Researcher: The site on this DUF2591 domain-containing protein mixes exposed hydrophobic side chains with charges of both signs. A nanobody has to cover the greasy parts without stranding polar groups away from water.

The target sequence: MTKIKTSELTGKALDWAVAVALGHEVKVRGWQDITDTLDPVEDAEMIAFHRERKTVRVSARQLPGSGMWPNPKYSTDWAQGGPIIEREEIGFFQKKDEGYCQAAKPGAEFVRRGPTPLIAAMRCFVASKLGDEVDVPEELL

The starting nanobody: QVQLQESGGGLVQPGGSLRLSCAASGSKVSKMYVGWYRQPPGKQREWVATINSGGGTDYADSVKGRFAISRDNAKNTVYLQMNDLKPEDTAVYYCNADYFLLESWGQGTQVTVSS

The two are predicted to dock like this:
Amino acid sequence: MTKIKTSELTGKALDWAVAVALGHEVKVRGWQDITDTLDPVEDAEMIAFHRERKTVRVSARQLPGSGMWPNPKYSTDWAQGGPIIEREEIGFFQKKDEGYCQAAKPGAEFVRRGPTPLIAAMRCFVASKLGDEVDVPEELL
Amino acid sequence: QVQLQESGGGLVQPGGSLRLSCAASGSKVSKMYVGWYRQPPGKQREWVATINSGGGTDYADSVKGRFAISRDNAKNTVYLQMNDLKPEDTAVYYCNADYFLLESWGQGTQVTVSS
């Protein structure tokens, strides 16, 4: 685990932090975790593909009993991030001439910037729940 | 890449039934964990049911006894049978498949339960 400023979170690390802030169960799943479910002969090409790339992803679930570990995409999928923006009353604006978006909670609280409205808003949300720094698995950086 | 296509959504009265389908291509559903999620208007996506690669099933408490997930390996399709539907079941329903760290979501199918 490495401490990262919420103002700098992006990609998998940002989606991890959003899932943590929502209180979801989180883990990293990687190429080394899947050998028990695959046939070493029939699936050899797929095993080699993931091993060569050292594939990793964020896995998060709301409930322990689901058996599913979906990959959260809060910072890139409006269907996932939009409800958070709405519930948390996060406002944002775009300054395309300057190449950034800015988001804040009411009263100009937890101001964060990003290259897209979703990234800015998710950084704002994470800051509001977890503070200015968060611990993130190194595999996601 | 596994591709998923949902179908079977629609408008139904309370107490009614619908059967959702999740047709997969690109690999066999028998090797996958396949789940159904739903997203009610303005709310976060929530888990509904799972069928694992071995055929075991599990359900969210809110749908136990009313919904049944199943799989047809010959058609490479996972189903969600929804019975005794209630207004609170109104949502966009998504199927999700996890195969070898390759995750896929369908486009979603709308279920509306209203009188």

Modeller: All structures and outcomes here are model predictions, and experiments might disagree. Numbering runs sequentially along each chain, not by an antibody scheme. The binder's framework lies against the target loop carrying S66, M68 and P70, while CDR3 reaches toward target R29, I34, L38, M46 and H50. Each variant is compared with the template, the best design so far.

Researcher: The binder's Y33, in CDR1, rests on target M68. Does binding rise after Y33D?

Modeller: No, predicted binding stays about flat, so the template stands. The aspartate only grazes target G67 and M68, suggesting that the ring contributes little.

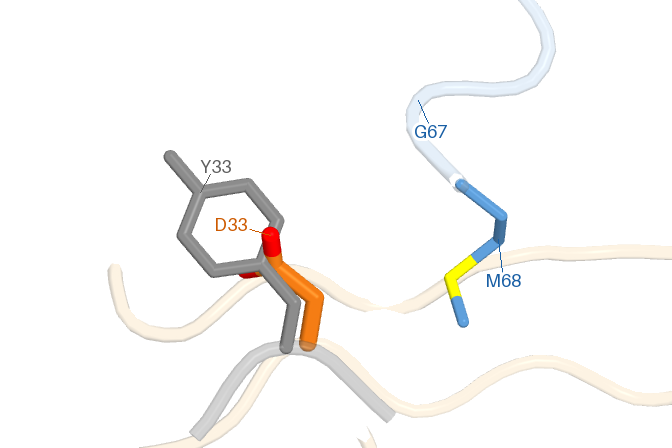
Y33D beside target G67 and M68, with the old side chain gray, the new one orange and target residues blue. These views use one predicted model apiece and draw its polar contacts as dashes; the discussion ignores those that don't recur across predictions.

Researcher: In CDR3, the binder's L101 lies against target R29, G30 and T55. How does L101A alter the interaction?

Modeller: The predicted interaction is greatly diminished, with no reliable docking arrangement. Alanine probably leaves empty the space that leucine fills.

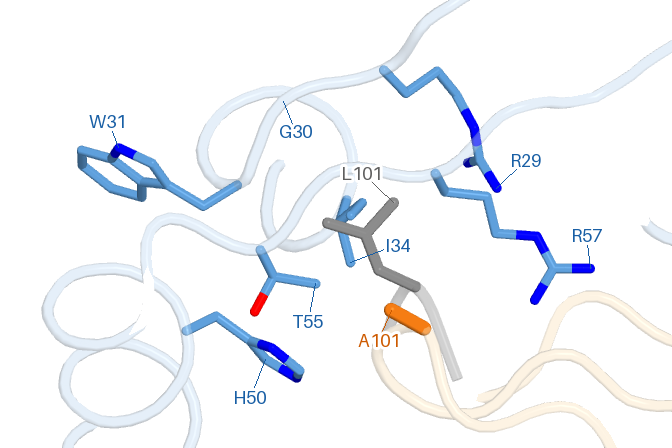
L101A among target R29, G30, H50, T55 and R57.

Researcher: Back to the binder's Y33, on target M68. Which way does Y33T shift affinity?

Modeller: Neither way; predicted affinity is about unchanged, and tyrosine stays. Threonine still leans on M68, so this position seems to tolerate smaller side chains.

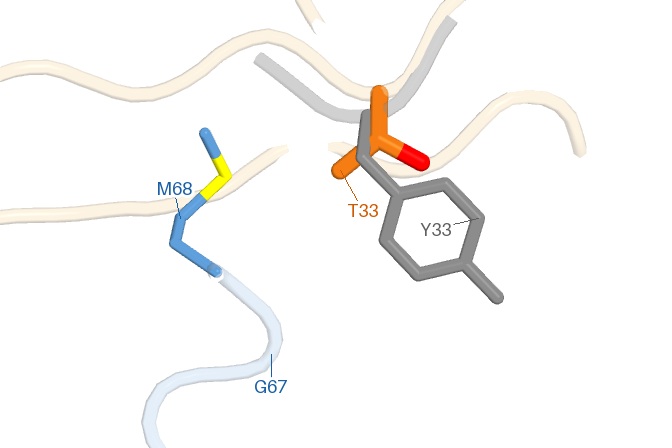
Y33T near target G67 and M68.

Researcher: The binder's G35, in CDR1, skims target M68. Its F100, in CDR3, nestles against target I34, L38 and M46, with a backbone hydrogen bond to H50. What is your estimate for G35T/F100Q?

Modeller: It weakens binding sharply, by this estimate, and the complex becomes uncertain. Glutamine may suit that hydrophobic patch poorly, or threonine may crowd M68; the effects can't be separated.

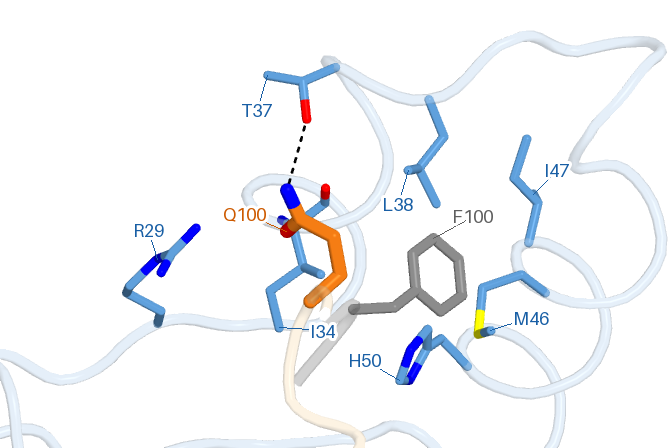
F100Q facing target I34, L38, M46 and H50.

Researcher: The binder's D58, in CDR2, just brushes target G65. Its E103, in CDR3, lies along target P70 and N71 and hydrogen-bonds to the N71 backbone. After D58A/E103L, is binding more or less avid?

Modeller: Far less avid, the model suggests, with no dependable placement. Leucine's side chain cannot hydrogen-bond, which is a plausible cause, but the alanine could also matter.

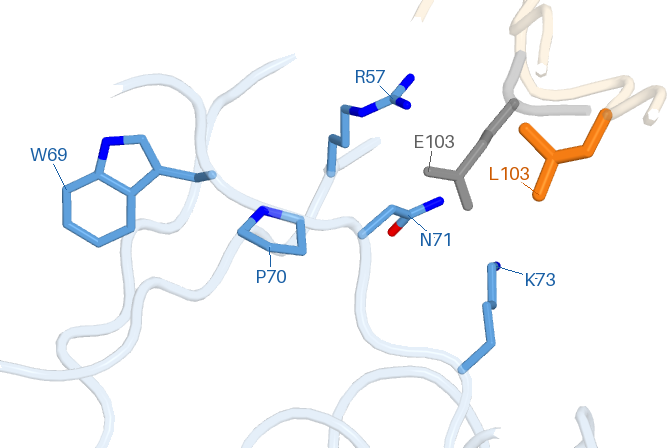
E103L near target W69, P70 and N71.

Researcher: Does D58E alone, at that light contact with target G65, make the binder bind better?

Modeller: Yes, predicted binding goes up, and this becomes the template. Glutamate keeps the charge with a longer reach, yet still only brushes G65, while the binder's Y33 slips off target M68. The contacts don't explain the gain.

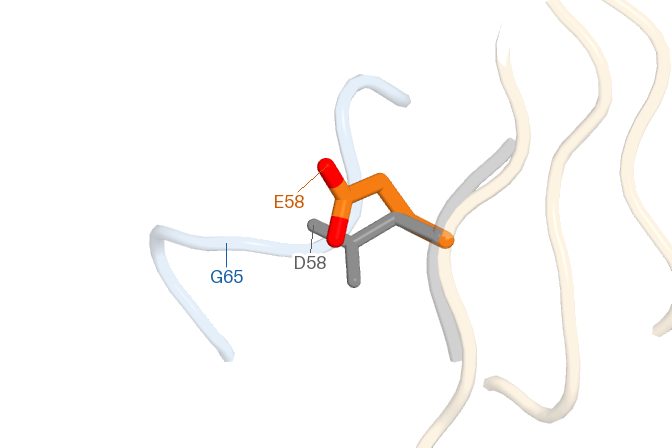
D58E beside target G65.

Researcher: In this template, the binder's D98, in CDR3, forms salt bridges with target R29 and R57, and its F100 sits on target I34, L38 and M46. Does binding rise after D98T/F100M?

Modeller: No, predicted binding falls steeply, and the binder finds no convincing position. The variant gives up both a charge and a rigid ring, and either loss might be responsible.

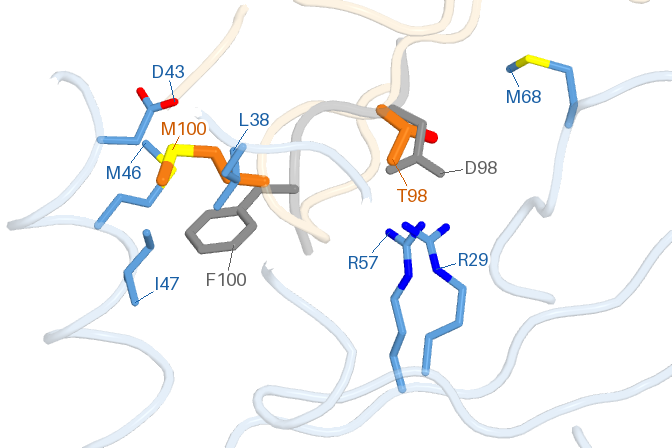
D98T/F100M laid onto the template's pose, near target R29, L38, M46 and R57.

Researcher: The binder's N96, at the base of CDR3, presses on target M68. How does N96I alter the interaction?

Modeller: The predicted interaction is enhanced, so I96 joins E58 in the template. Isoleucine also presses on M68, and a hydrocarbon probably suits methionine better than an amide does. The binder's W47 gains contact with M68 and a backbone hydrogen bond to target Q62, and its Y33 now meets target G67.

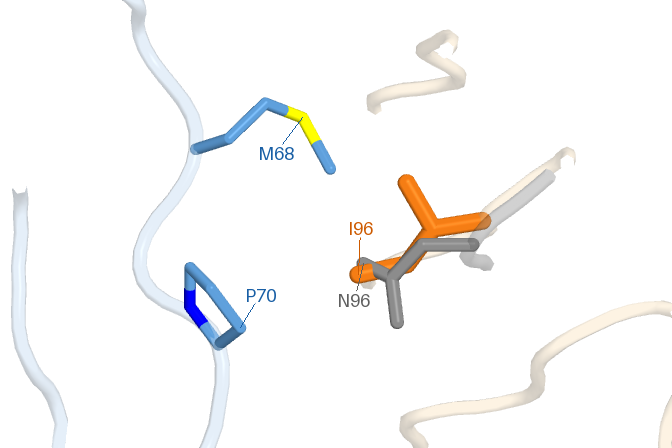
N96I by target M68 and P70.

Researcher: The binder's D98 now pairs with target R29, and its E103 still holds target P70 and N71. Which way does D98Y/E103N shift affinity?

Modeller: Downward; affinity likely drops a long way, and no trustworthy complex emerges. Tyrosine may be too bulky, or asparagine a poor stand-in for glutamate. Two negative charges also disappear together.

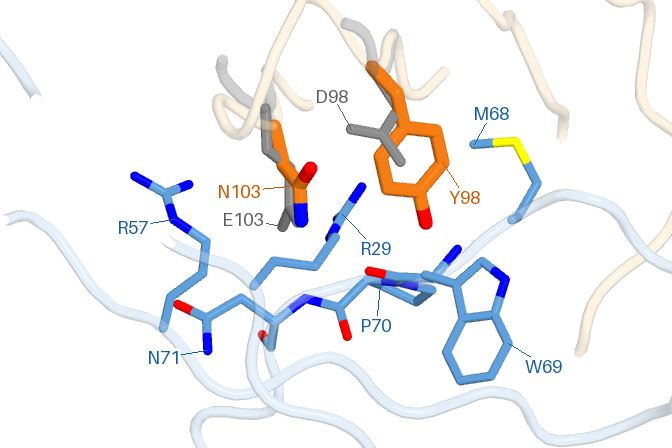
D98Y/E103N laid onto the template's pose, near target R29, M68, P70 and N71.

Researcher: The binder's I96 touches target M68. Its L101 is now surrounded by target R29, G30, H50, T55 and R57, with a backbone hydrogen bond to R57. Does I96F/L101Q strengthen, weaken or preserve binding?

Modeller: It weakens binding greatly, by this estimate, leaving the docking unresolved. Phenylalanine could overfill the space by M68, and glutamine puts a polar group where leucine fits snugly. Neither can be blamed alone.

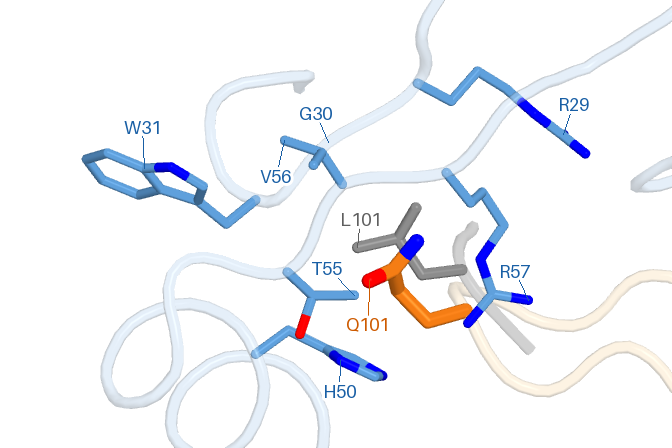
L101Q laid onto the template's pose, among target R29, G30, H50, T55 and R57.

Researcher: E58D/L101F restores the binder's aspartate near target G65 and puts a ring in that same leucine pocket. More avid or less?

Modeller: Much less avid, as modelled, without a credible bound arrangement. Earlier designs dock with D58, so suspicion falls mainly on phenylalanine. Being hydrophobic is probably not enough here; shape seems to count.

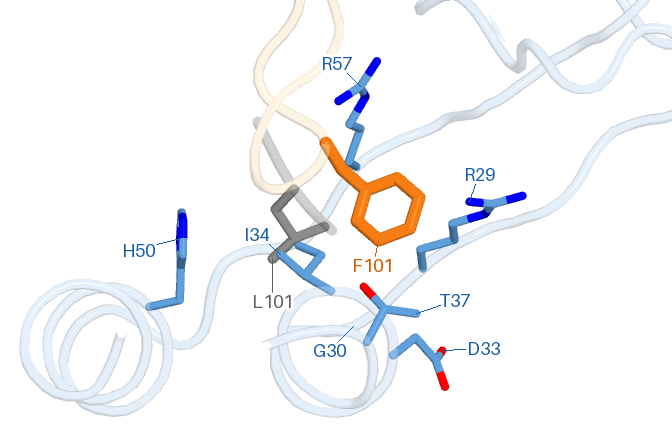
L101F near target R29, G30, H50 and R57.

Researcher: Take L101H/E103N, changing the binder's leucine between target R29 and R57 and its glutamate on target P70 and N71. Does it bind better?

Modeller: No, it is predicted to bind far worse. The binder's H101 touches target R29 and I34 but loses the rest of the pocket. Its N103 hydrogen-bonds to target W69 and N71, and its R45 gains a salt bridge to target D77. However, the binder's backbone bonds to target Q62 vanish, as does its D98 salt bridge. The interface seems to shift, and the new polar contacts apparently don't compensate.

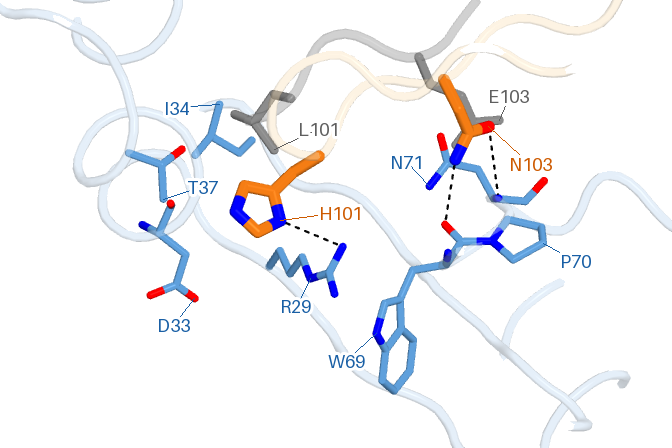
L101H/E103N with target R29, I34, W69, P70 and N71.

Researcher: The binder's K31, in CDR1, forms salt bridges with target E42 and D43. Its T50, in CDR2, hydrogen-bonds to the target's S66 backbone and touches M68. Does binding rise after K31L/T50I?

Modeller: No, computed binding falls heavily, and the binder's placement is in doubt. Neither new side chain can keep those polar bonds, though which loss matters more is unclear.

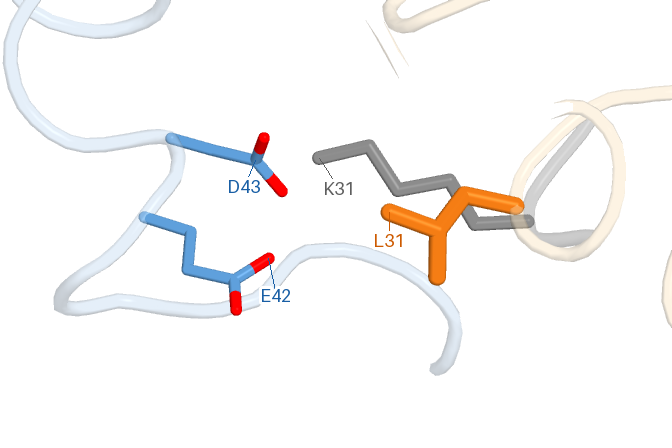
K31L laid onto the template's pose, beside target E42 and D43.

Researcher: The binder's F100 currently contacts target D33, L38, M46 and H50. How does F100I alter the interaction?

Modeller: The predicted interaction is strongly diminished. Isoleucine still reaches target I34, L38 and M46, with a backbone hydrogen bond to H50, but the binder's Y99 stops lying against target D43. The contacts hardly explain so large a drop; perhaps the broad ring fills the patch better and steadies CDR3.

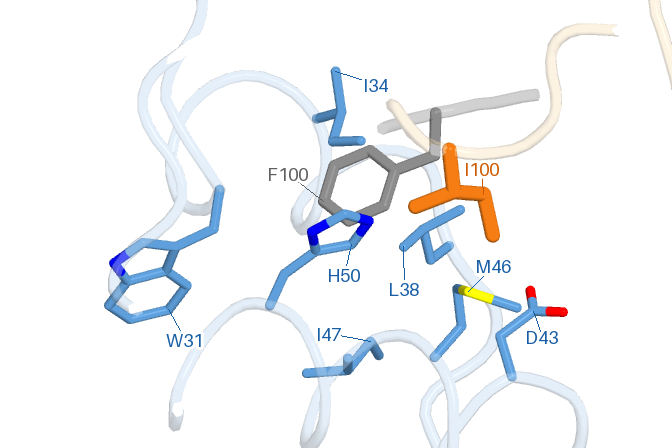
F100I among target I34, L38, M46 and H50.

Researcher: The binder's Y99, in CDR3, lies on target T37, L38, D43 and M46, hydrogen-bonding to D43 and the T37 backbone. Which way does Y99W shift affinity?

Modeller: Downward; affinity likely drops, so tyrosine stays. Tryptophan keeps L38 and M46 but loses the hydrogen bonds, which points to a role for the hydroxyl. The binder's F100 also leaves target L38, and its W47 leaves target M68.

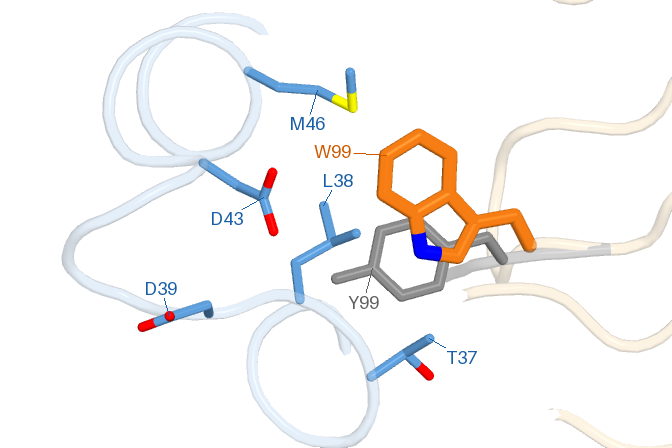
Y99W near target T37, L38, D43 and M46.

Researcher: The binder's D98 pairs with target R29, and its L102, in CDR3, rests on target M46. What is your estimate for D98M/L102E?

Modeller: It strengthens binding, by this estimate, and both replacements are kept. The binder's M98 trades the salt bridge for contact with target M68, W69 and P70. Its E102 stays on M46 and adds a hydrogen bond to target H50, while its F100 backbone bonds to target R29. Either replacement could drive the gain. The salt bridge looks dispensable here, so its loss alone may not explain the earlier setbacks with T98 and Y98.

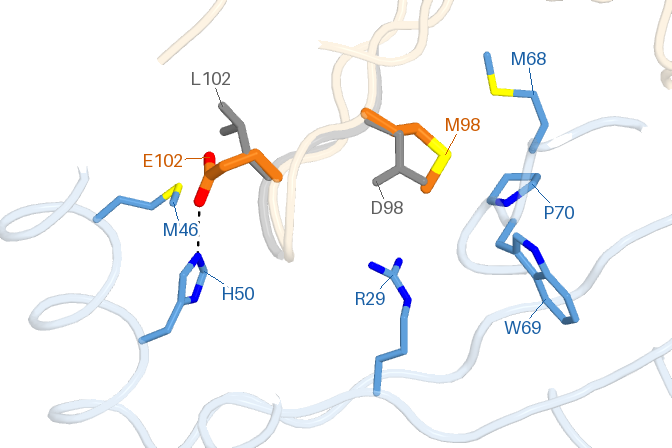
D98M/L102E with target R29, M46, H50, M68, W69 and P70.

Researcher: Which design comes out best overall?

Modeller: That last variant, carrying D58E/N96I/D98M/L102E. It is predicted to bind far better than the start, with a confidently modelled interface.

Its sequence: QVQLQESGGGLVQPGGSLRLSCAASGSKVSKMYVGWYRQPPGKQREWVATINSGGGTEYADSVKGRFAISRDNAKNTVYLQMNDLKPEDTAVYYCIAMYFLEESWGQGTQVTVSS

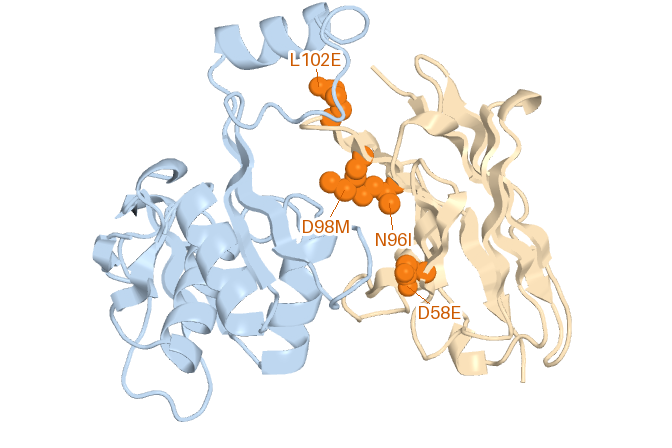
The final complex, with the target pale blue, the binder pale orange and side chains that differ from the start as orange spheres.

Researcher: So what does this target want from a binder?

Modeller: The predictions favor a nonpolar cover over target M68 and P70, supplied by the binder's Y37, W47, I96 and M98. They favor a close CDR3 fit, with Y99 bonding to target D43, F100 on the patch around target L38 and M46, and L101 between target R29 and R57.

The best model also has polar partners: the binder's K31 for target D43, T50 for S66, E102 for H50 and E103 for N71, although none is tested alone. At binder position 58, glutamate is favored over aspartate, while position 33 looks permissive. The predictions argue against replacing the binder's Y99, F100 or L101, even with similar side chains, and against swapping its K31 and T50 together for hydrophobic residues.